Designing a minibinder against phosphohistidine phosphatase SixA

Target, bacterial SixA: MDLILWRHADAEDGLPDPERKLTPKGRKQAERVAEWLRQRLPGKHAVLASPAARAQQTAEALLPNFKTVPALAPGARPKDILDAAGWPEREGTVVVVGHQPDLGRAAAYLIAGAAGSVSVKKGGLWWIASRTREEGNQTIVRAVISPDLL

Starting binder: SGPRLRRVQRAVLRELRRLARRARDLGNAEHERVARLLRREMRRLARPGVSSATYLEALQGVKHILQDHEFTDISVIERLIAELAA

Modelled complex:
């Protein structure tokens, strides 16, 4: 299974928080990363997004018919993210569009099996995979990218 | 209880003021926007008759905005959220 943890791009500041939309910069960031993903994603993949407007708009740059998952709203715990994605048993590739520090905590858990967090830049992503080996399942970091690298 | 909640509300306003000053002191355009938001929310919440529920909603949203701007010093905000939700 491949899991892509994608942080929403740059968003406007204001309240109410769930309605905060991407800035013009954030739209460009999301488009840039979405193009990078389209060149590398398998033809069939799932996109799951937080209900927050900024996450919805980020996901829209990649796939118009993504699934909204309430459990991915800001404050999602690592277990909430992994359960929503079906990690590690789900076959194929799942893109999760969410928030910091939620995604960074999930990534740290997957890599090291412990509490902590890693950085995920706005519009950036961690691409993680589970591979079956003779010794059991292995976690692999395939990529960490951000819009400023593209 | 009423007196405890009013005390927590005053602590919220103090913390918003502190964070607004800190964001301004960082000095870039991104943090200036955060400082302006925090000051606007402080003024809105300070109006007479604003409920504890409104304080809670505002503070939850402020927490998420602070996290979006990489503020790691949010422990006081989290404590105040917990007190308002109790």
């Amino acid at each position: 299974m491949d899991l892509i943890l994608w942080r929403h791009a740059d968003a406007e500041d204001g309240l109410p928080d769930p309605e905060r939309k991407l800035t013009p910069k954030g739209r460009k960031q999301a488009e840039r990363v979405a193009e990078w993903l389209r060149q590398r994603l398998p033809g069939k993949h799932a996109v799951l997004a937080s209900p927050a407007a900024r996450a919805q708009q980020t996901a829209e740059a990649l796939l118009p018919n993504f699934k909204t998952v309430p459990a991915l709203a800001p404050g999602a715990r690592p277990k909430d993210i992994l359960d929503a994605a079906g990690w590690p048993e789900r076959e194929g590739t799942v893109v999760v569009v969410g928030h910091q520090p939620d995604l960074g905590r999930a990534a740290a858990y997957l890599i090291a099996g412990a509490a902590g967090s890693v950085s995920v830049k706005k519009g950036g992503l961690w691409w993680i995979a589970s591979r079956t080996r003779e010794e059991g399942n292995q976690t692999i970091v395939r990529a960490v990218i951000s819009p400023d690298l593209l | 209880s009423g007196p405890r909640l009013r005390r927590v509300q005053r602590a919220v306003l103090r913390e918003l003021r502190r964070l607004a000053r800190r964001a301004r002191d960082l000095g870039n355009a991104e943090h200036e926007r955060v400082a302006r938001l925090l000051r606007r929310e402080m003024r809105r919440l300070a109006r007479p008759g604003v409920s504890s529920a409104t304080y809670l909603e505002a503070l939850q949203g402020v927490k998420h905005i602070l996290q979006d701007h990489e503020f790691t010093d949010i422990s006081v905000i989290e404590r105040l959220i917990a007190e308002l939700a109790a």

Nothing here was measured: the structures are predictions, and every statement about binding is inferred from them.

Round 1. The starting binder, the first baseline, received p.Arg44Pro, p.Ala58Glu, p.Gly61Ala and p.Glu70Ile. The first three positions had grazed target Leu15, while Glu70 had formed a salt bridge with target Arg7. Predicted affinity fell sharply, and no reliable pose emerged. A proline within helix 2 and the loss of the bridging acid were both plausible causes.

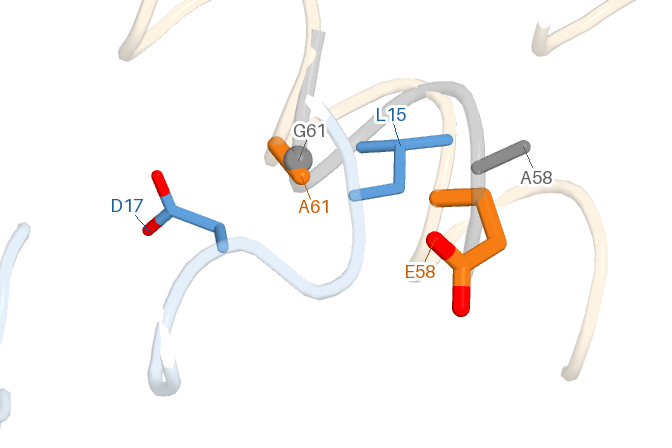
Mutations p.Gly61Ala and p.Ala58Glu near target Leu15 and Asp17, with old side chains gray, new ones orange and target residues blue. Each close-up shows one of several predicted models, with close polar atoms joined by dashes; the text counts only contacts that most of the models share.

Round 2. Next came p.Arg33Lys, p.Glu41Trp, p.Ile65Tyr and p.Asp68Trp. Arg33 had paired with target Asp13, Glu41 had touched target Leu15, and Ile65 had rested on target Gly14 and Arg20. Asp68 had salt-bridged target Arg20 and Arg54 and hydrogen-bonded to target His8 and Arg7. The calculation strongly disfavored the set and could not place it confidently. Added bulk or the lost Asp68 network may have been responsible.

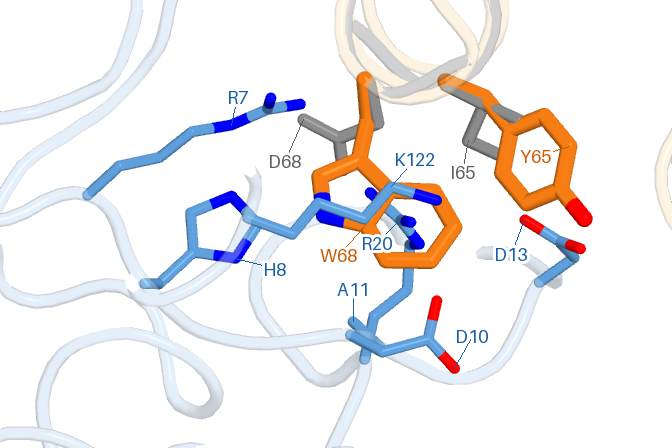
Mutations p.Asp68Trp and p.Ile65Tyr, overlaid on the earlier pose, near target Arg7, His8, Asp13 and Arg20.

Round 3. This round combined p.Arg33Ala, p.Leu37Phe, p.Glu41Gln and p.His64Phe. The old residues had contacted target Asp13, Gly14, Leu15 and Asp17, respectively. The variant scored about level with the baseline and was not kept. Phe37 spread across target Asp13 to Leu15, possibly offsetting the loss of the Arg33 salt bridge and the His64 hydrogen bond.

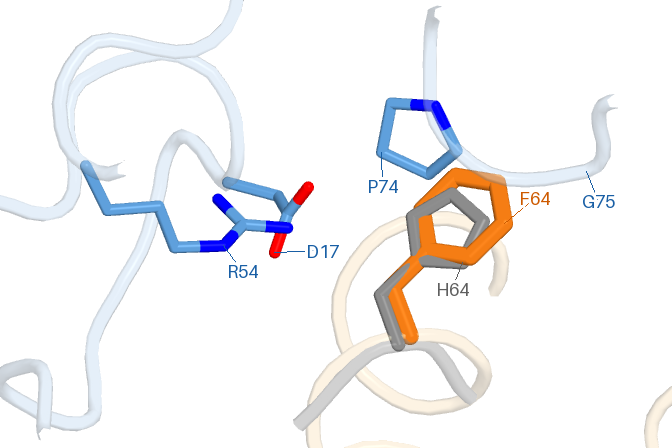
Mutation p.His64Phe beside target Asp17, Arg54 and Pro74.

Round 4. The mutations were p.Leu37Phe, p.Glu41Lys, p.Arg44Lys and p.Asp68Asn. The first three sites, on helix 2, had faced target Gly14 and Leu15, while Asp68 had bridged target Arg20 and Arg54. The variant was predicted to bind far more weakly. Asn68 hydrogen-bonded only to target Arg7, and binder Glu30 and Glu70 lost their bridges to target Lys122 and Arg7. Since asparagine is nearly aspartate's shape, the missing charge was the leading suspect.

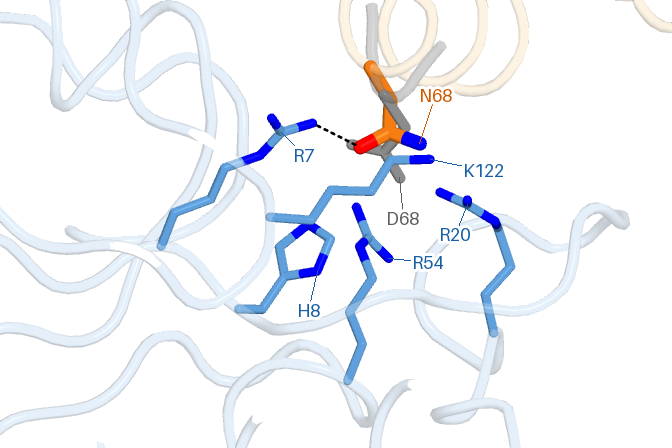
Mutation p.Asp68Asn among target Arg7, His8, Arg20 and Arg54.

Round 5. Together, p.Arg33Lys and p.Asp68Gln replaced the partner of target Asp13 and the partner of target Arg20 and Arg54. The pair scored far below the baseline, without a dependable pose. Lysine preserved its position's charge and glutamine did not, which again suggested a need for the acid at 68.

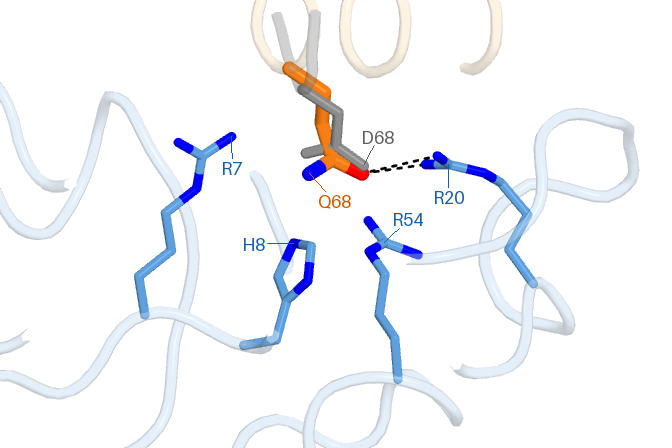
Mutation p.Asp68Gln with target Arg7, His8, Arg20 and Arg54.

Round 6. On helix 2, p.Arg33Gly and p.Leu37Phe changed the residues that had bridged target Asp13 and leaned on target Gly14. Predicted affinity rose, making this the new baseline. Gly33 made no lasting contact, but Phe37 covered target Asp13, Gly14 and Leu15, and binder Ile65 also reached that Asp13. A flat ring can lie against the exposed backbone around a glycine, which probably helped, although the two mutations were not separated.

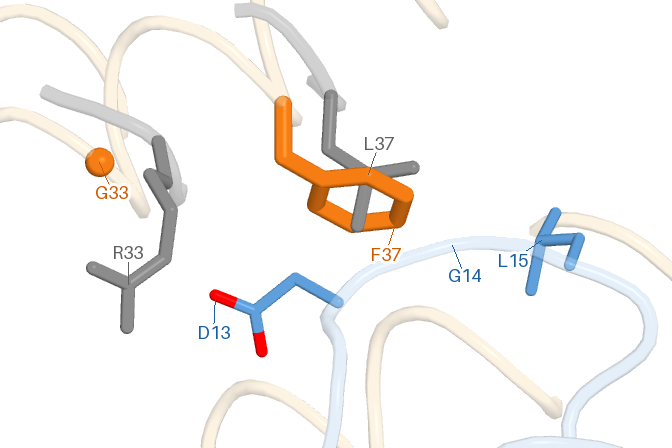
Mutations p.Leu37Phe and p.Arg33Gly opposite target Asp13, Gly14 and Leu15.

Round 7. Alone, p.Ile65Val shortened a helix 3 side chain that had touched target Asp13, Gly14 and Arg20. Predicted affinity was essentially unchanged, so isoleucine stayed. Valine retained the Asp13 and Arg20 contacts, suggesting that reaching Gly14 from here added little.

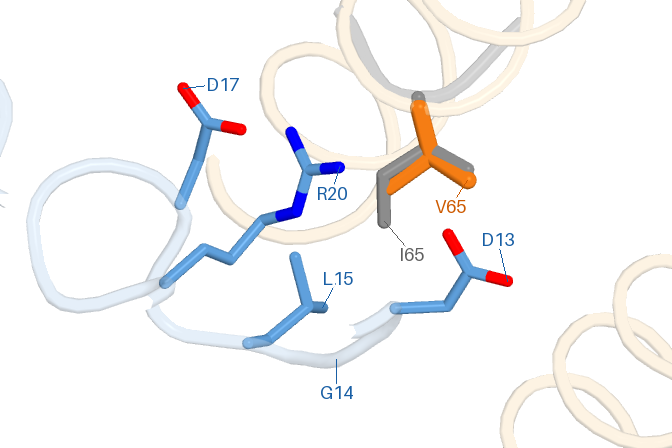
Mutation p.Ile65Val near target Asp13, Gly14 and Arg20.

Round 8. In the loop after helix 3, p.Glu70Asp shortened the acid paired with target Arg7. The change was computed to be favorable and was carried forward. Asp70 kept the salt bridge, and binder His69 gained a hydrogen bond to target Lys122. The shorter, less flexible side chain may have held the same charge pair at a lower cost.

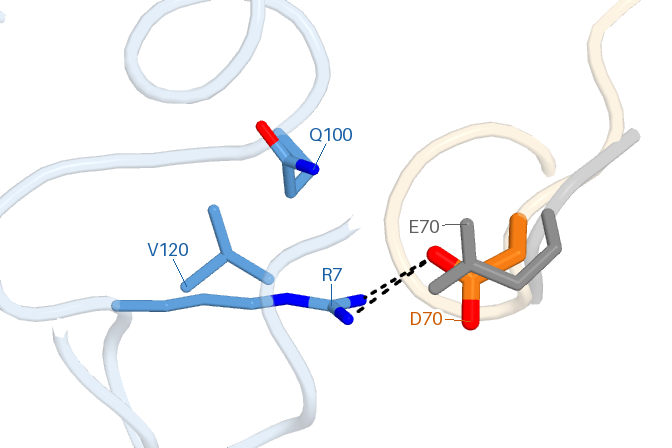
Mutation p.Glu70Asp beside target Arg7, Gln100 and Val120.

Round 9. The baseline then received p.Glu41Leu, p.Arg44Met, p.Asp68His and p.His69Met. Glu41 and Arg44 had only brushed target Leu15, Asp68 had engaged the target's arginine cluster, and His69 had hydrogen-bonded to target Asp13 and Lys122. This set was heavily disfavored by the calculation and gave no trustworthy complex. Losing the polar contacts at 68 and 69 seemed the likeliest cause.

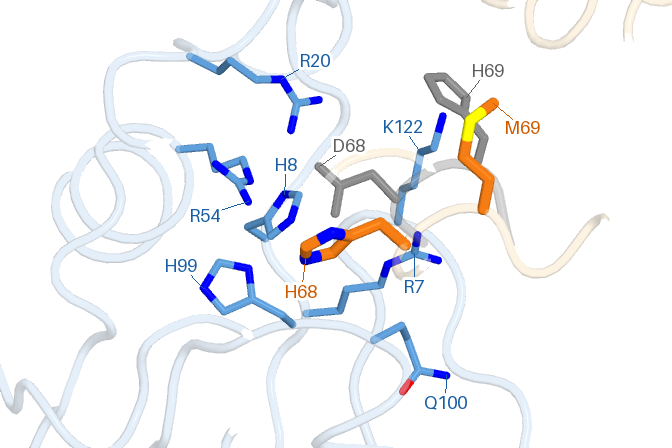
Mutations p.Asp68His and p.His69Met, superimposed on the earlier pose, near target His8, Arg20, Arg54 and Lys122.

Round 10. Here p.Gly33Arg came with p.Met42His, p.Ile65Val and p.Thr72Asn. Gly33 had scarcely reached target Asp13, Ile65 had touched target Asp13, Gly14 and Arg20, and the other two had no consistent contact. The variant scored above the baseline and replaced it. Arg33 bridged target Asp10 and Asp13 and hydrogen-bonded to the backbone of target Ala11, though it sat near the like-charged target Lys122, whose bond to binder His69 disappeared. Arg33 was the probable contributor, since Val65 alone had been neutral and His42 and Asn72 stayed off the interface, but it was not tested separately.

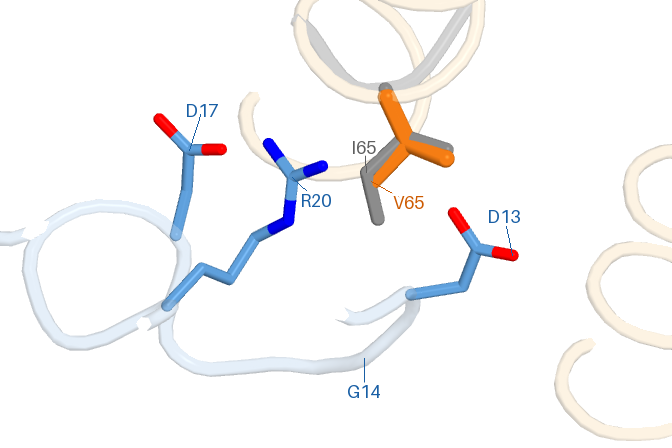
Mutation p.Ile65Val with target Asp13, Gly14, Asp17 and Arg20.

Round 11. Helix 3 received p.Gly61Tyr and p.His64Trp. Gly61 had skimmed target Leu15 and Asp17, while His64 had hydrogen-bonded to that Asp17 and touched target Pro74. Predicted affinity fell steeply. Tyr61 contacted target Leu15 through Pro18, but Trp64 lacked the hydrogen bond, and binder Phe37 and Val65 both left target Asp13. The larger rings may have wedged the binder out of position.

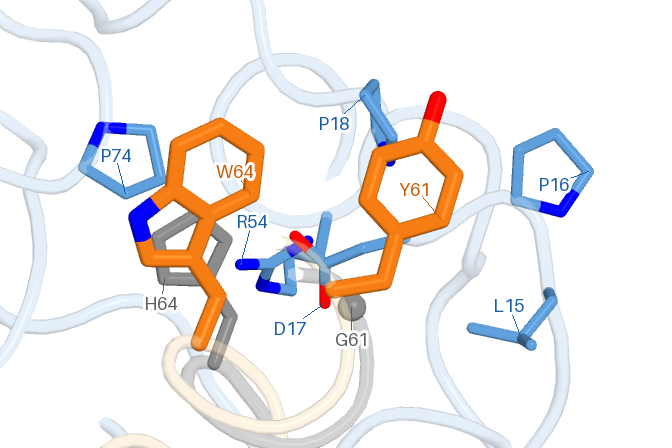
Mutations p.His64Trp and p.Gly61Tyr against target Leu15 to Pro18 and Pro74.

Round 12. The single mutation p.Asp70Tyr replaced the salt-bridge partner of target Arg7. It was computed to be highly unfavorable. Tyr70 hydrogen-bonded to target Gln100, Ser119 and the backbone of Val120, but these neutral contacts apparently could not substitute for the charge pair.

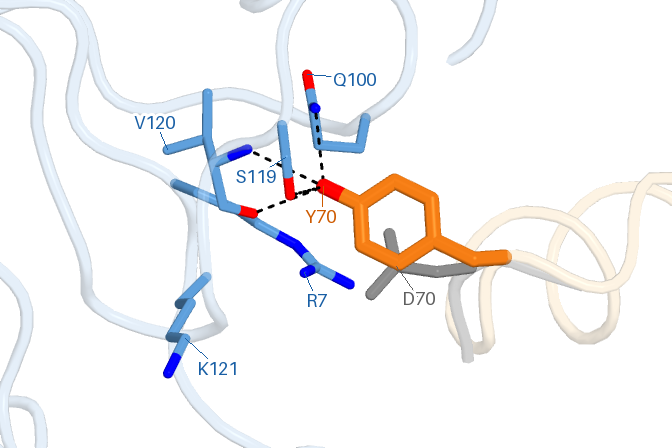
Mutation p.Asp70Tyr among target Arg7, Gln100, Ser119 and Val120.

Round 13. This round paired p.His64Arg with p.Gln67Asp. His64 had contacted target Asp17 and Pro74, and Gln67 had lain against target Pro101. Much weaker binding was predicted. Both sites kept their packing and binder His69 regained target Lys122, but the hydrogen bond to target Asp17 vanished with no salt bridge in its place. That loss, or pressing a charge against the nonpolar Pro101, could have been the cost.

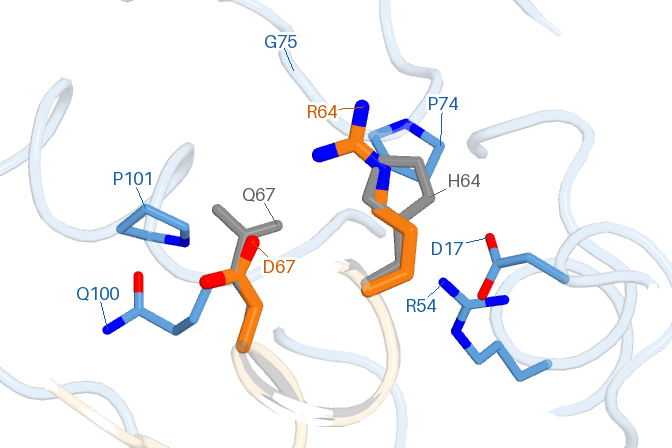
Mutations p.His64Arg and p.Gln67Asp near target Asp17, Pro74 and Pro101.

Round 14. Mutations p.Val12Ala in helix 1 and p.Ser75Ala in helix 4 altered residues with no stable target contact. The calculation was about indifferent, and the baseline stood. Neither alanine engaged the target, consistent with that result.

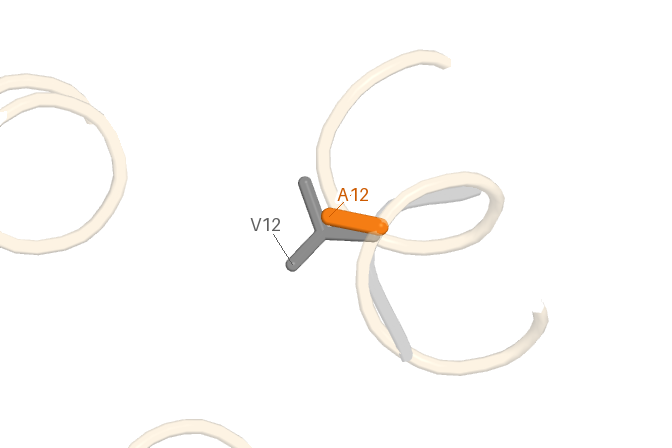
Mutation p.Val12Ala, with no target residue close enough to draw.

Round 15. With p.Phe37Arg and p.His64Leu, the ring on target Asp13 and Gly14 and the ring on target Asp17 and Pro74 were both exchanged. The design scored well below the baseline, by a wide margin, and had no convincing pose. Giving up aromatic packing and a hydrogen bond together may have loosened both contacting helices.

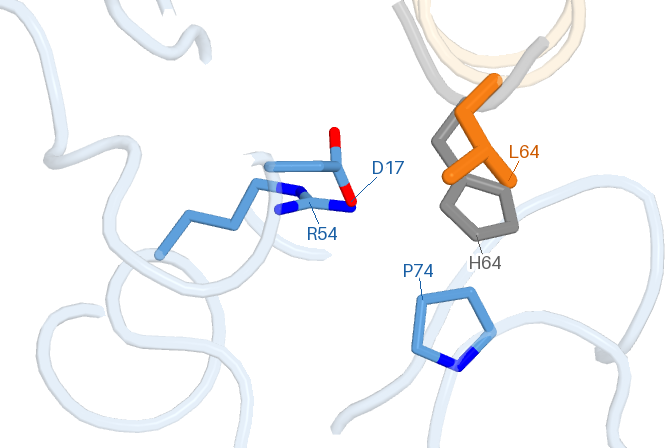
Mutation p.His64Leu beside target Asp17, Arg54 and Pro74.

Round 16. Next were p.Phe37Tyr and p.Val65Ile. Phe37 had covered target Asp13 and Gly14, and Val65 had met target Asp13 and Arg20. Predicted affinity fell. Tyr37 kept the same partners, Ile65 added target Gly14 and binder His69 bonded to target Lys122, while binder Glu41 lost target Leu15. The contacts offered no clear explanation, though the earlier tie between valine and isoleucine cast suspicion on the tyrosine hydroxyl.

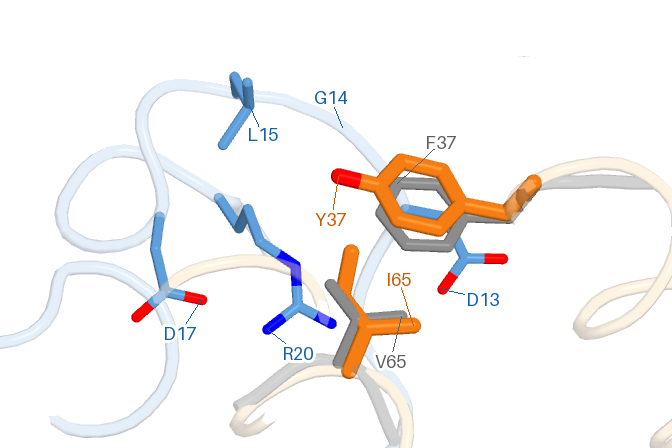
Mutations p.Val65Ile and p.Phe37Tyr near target Asp13, Gly14, Leu15 and Arg20.

Round 17. This variant carried p.Arg33Lys, p.Val62Leu, p.Asp68Tyr and p.His69Lys. Arg33 and His69 had both held target Asp13, Val62 had grazed target Leu15, and Asp68 had sat among target Arg7, His8, Arg20 and Arg54. The calculation strongly disfavored it, leaving its placement uncertain. Every variant lacking Asp68 had fared similarly, implicating that acid, although it was never changed alone.

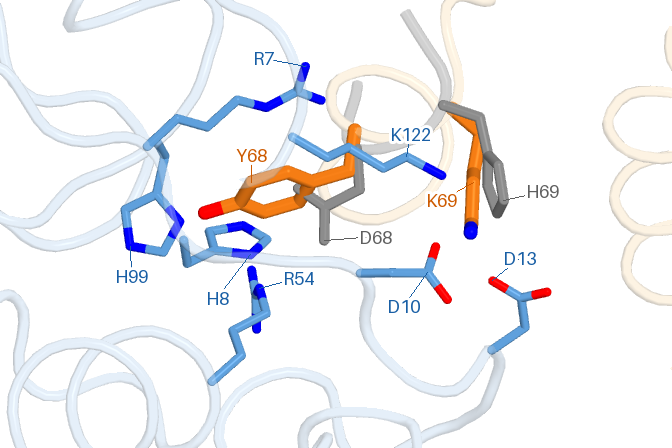
Mutations p.Asp68Tyr and p.His69Lys, overlaid on the earlier pose, near target Arg7, His8, Asp13 and Arg54.

Round 18. Helix 2 received p.Arg33Thr and p.Phe37Tyr. Arg33 had engaged target Asp10, Ala11 and Asp13, and Phe37 had rested on target Asp13 and Gly14. The pair was predicted to bind much more weakly. Tyr37 retained the packing, but Thr33 hardly reached the target. The drop exceeded that of round 16, which also had Tyr37, suggesting that the Arg33 network mattered in this background.

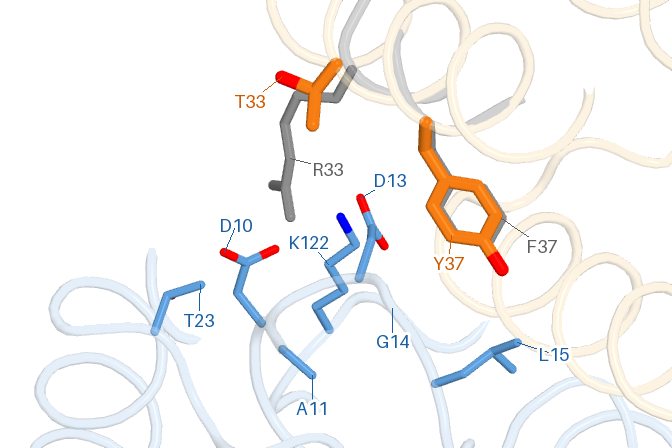
Mutations p.Arg33Thr and p.Phe37Tyr opposite target Asp10, Ala11, Asp13 and Gly14.

The best design was the one from round 10, which scored far above the start and had a confidently predicted interface. Its net mutations were p.Leu37Phe, p.Met42His, p.Ile65Val, p.Glu70Asp and p.Thr72Asn, with position 33 back at arginine.

Final binder: SGPRLRRVQRAVLRELRRLARRARDLGNAEHERVARFLRREHRRLARPGVSSATYLEALQGVKHVLQDHDFNDISVIERLIAELAA

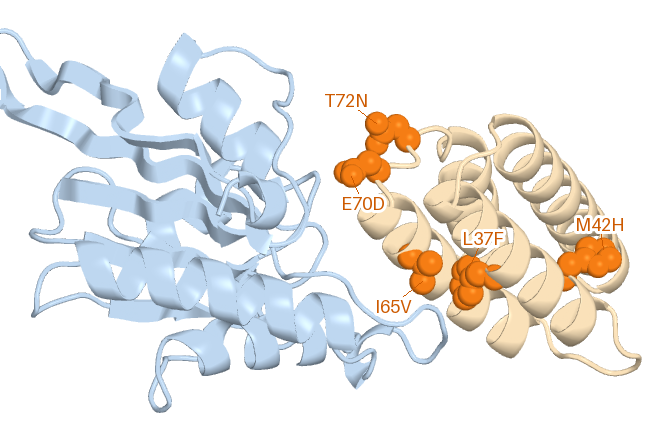
The final complex, with the target pale blue, the binder pale orange and side chains that differ from the start as orange spheres.

Overall, the predictions favored a binder that matched two oppositely charged patches on SixA. Facing the basic patch, they favored Asp68 against target His8, Arg20 and Arg54, and an acid at 70, preferably aspartate, against target Arg7. Facing the acidic loop, the best design used Arg33 on target Asp10 and Asp13, His69 on target Asp13, and His64 on target Asp17. Arg33 was dispensable early on and appeared valuable once it made the wider network.

For packing, the calculation favored phenylalanine at binder position 37 over target Asp13 and Gly14, and accepted valine or isoleucine at 65. Binder Glu30, Glu41 and Gln67 completed the interface at target Lys122, Leu15 and Pro101. The predictions argued against replacing Asp68, even with an amide, and against removing the charge at 70, using tyrosine at 37, or placing large rings at 61 and 64 together. Of these warnings, only the one for position 70 rested on a single mutation.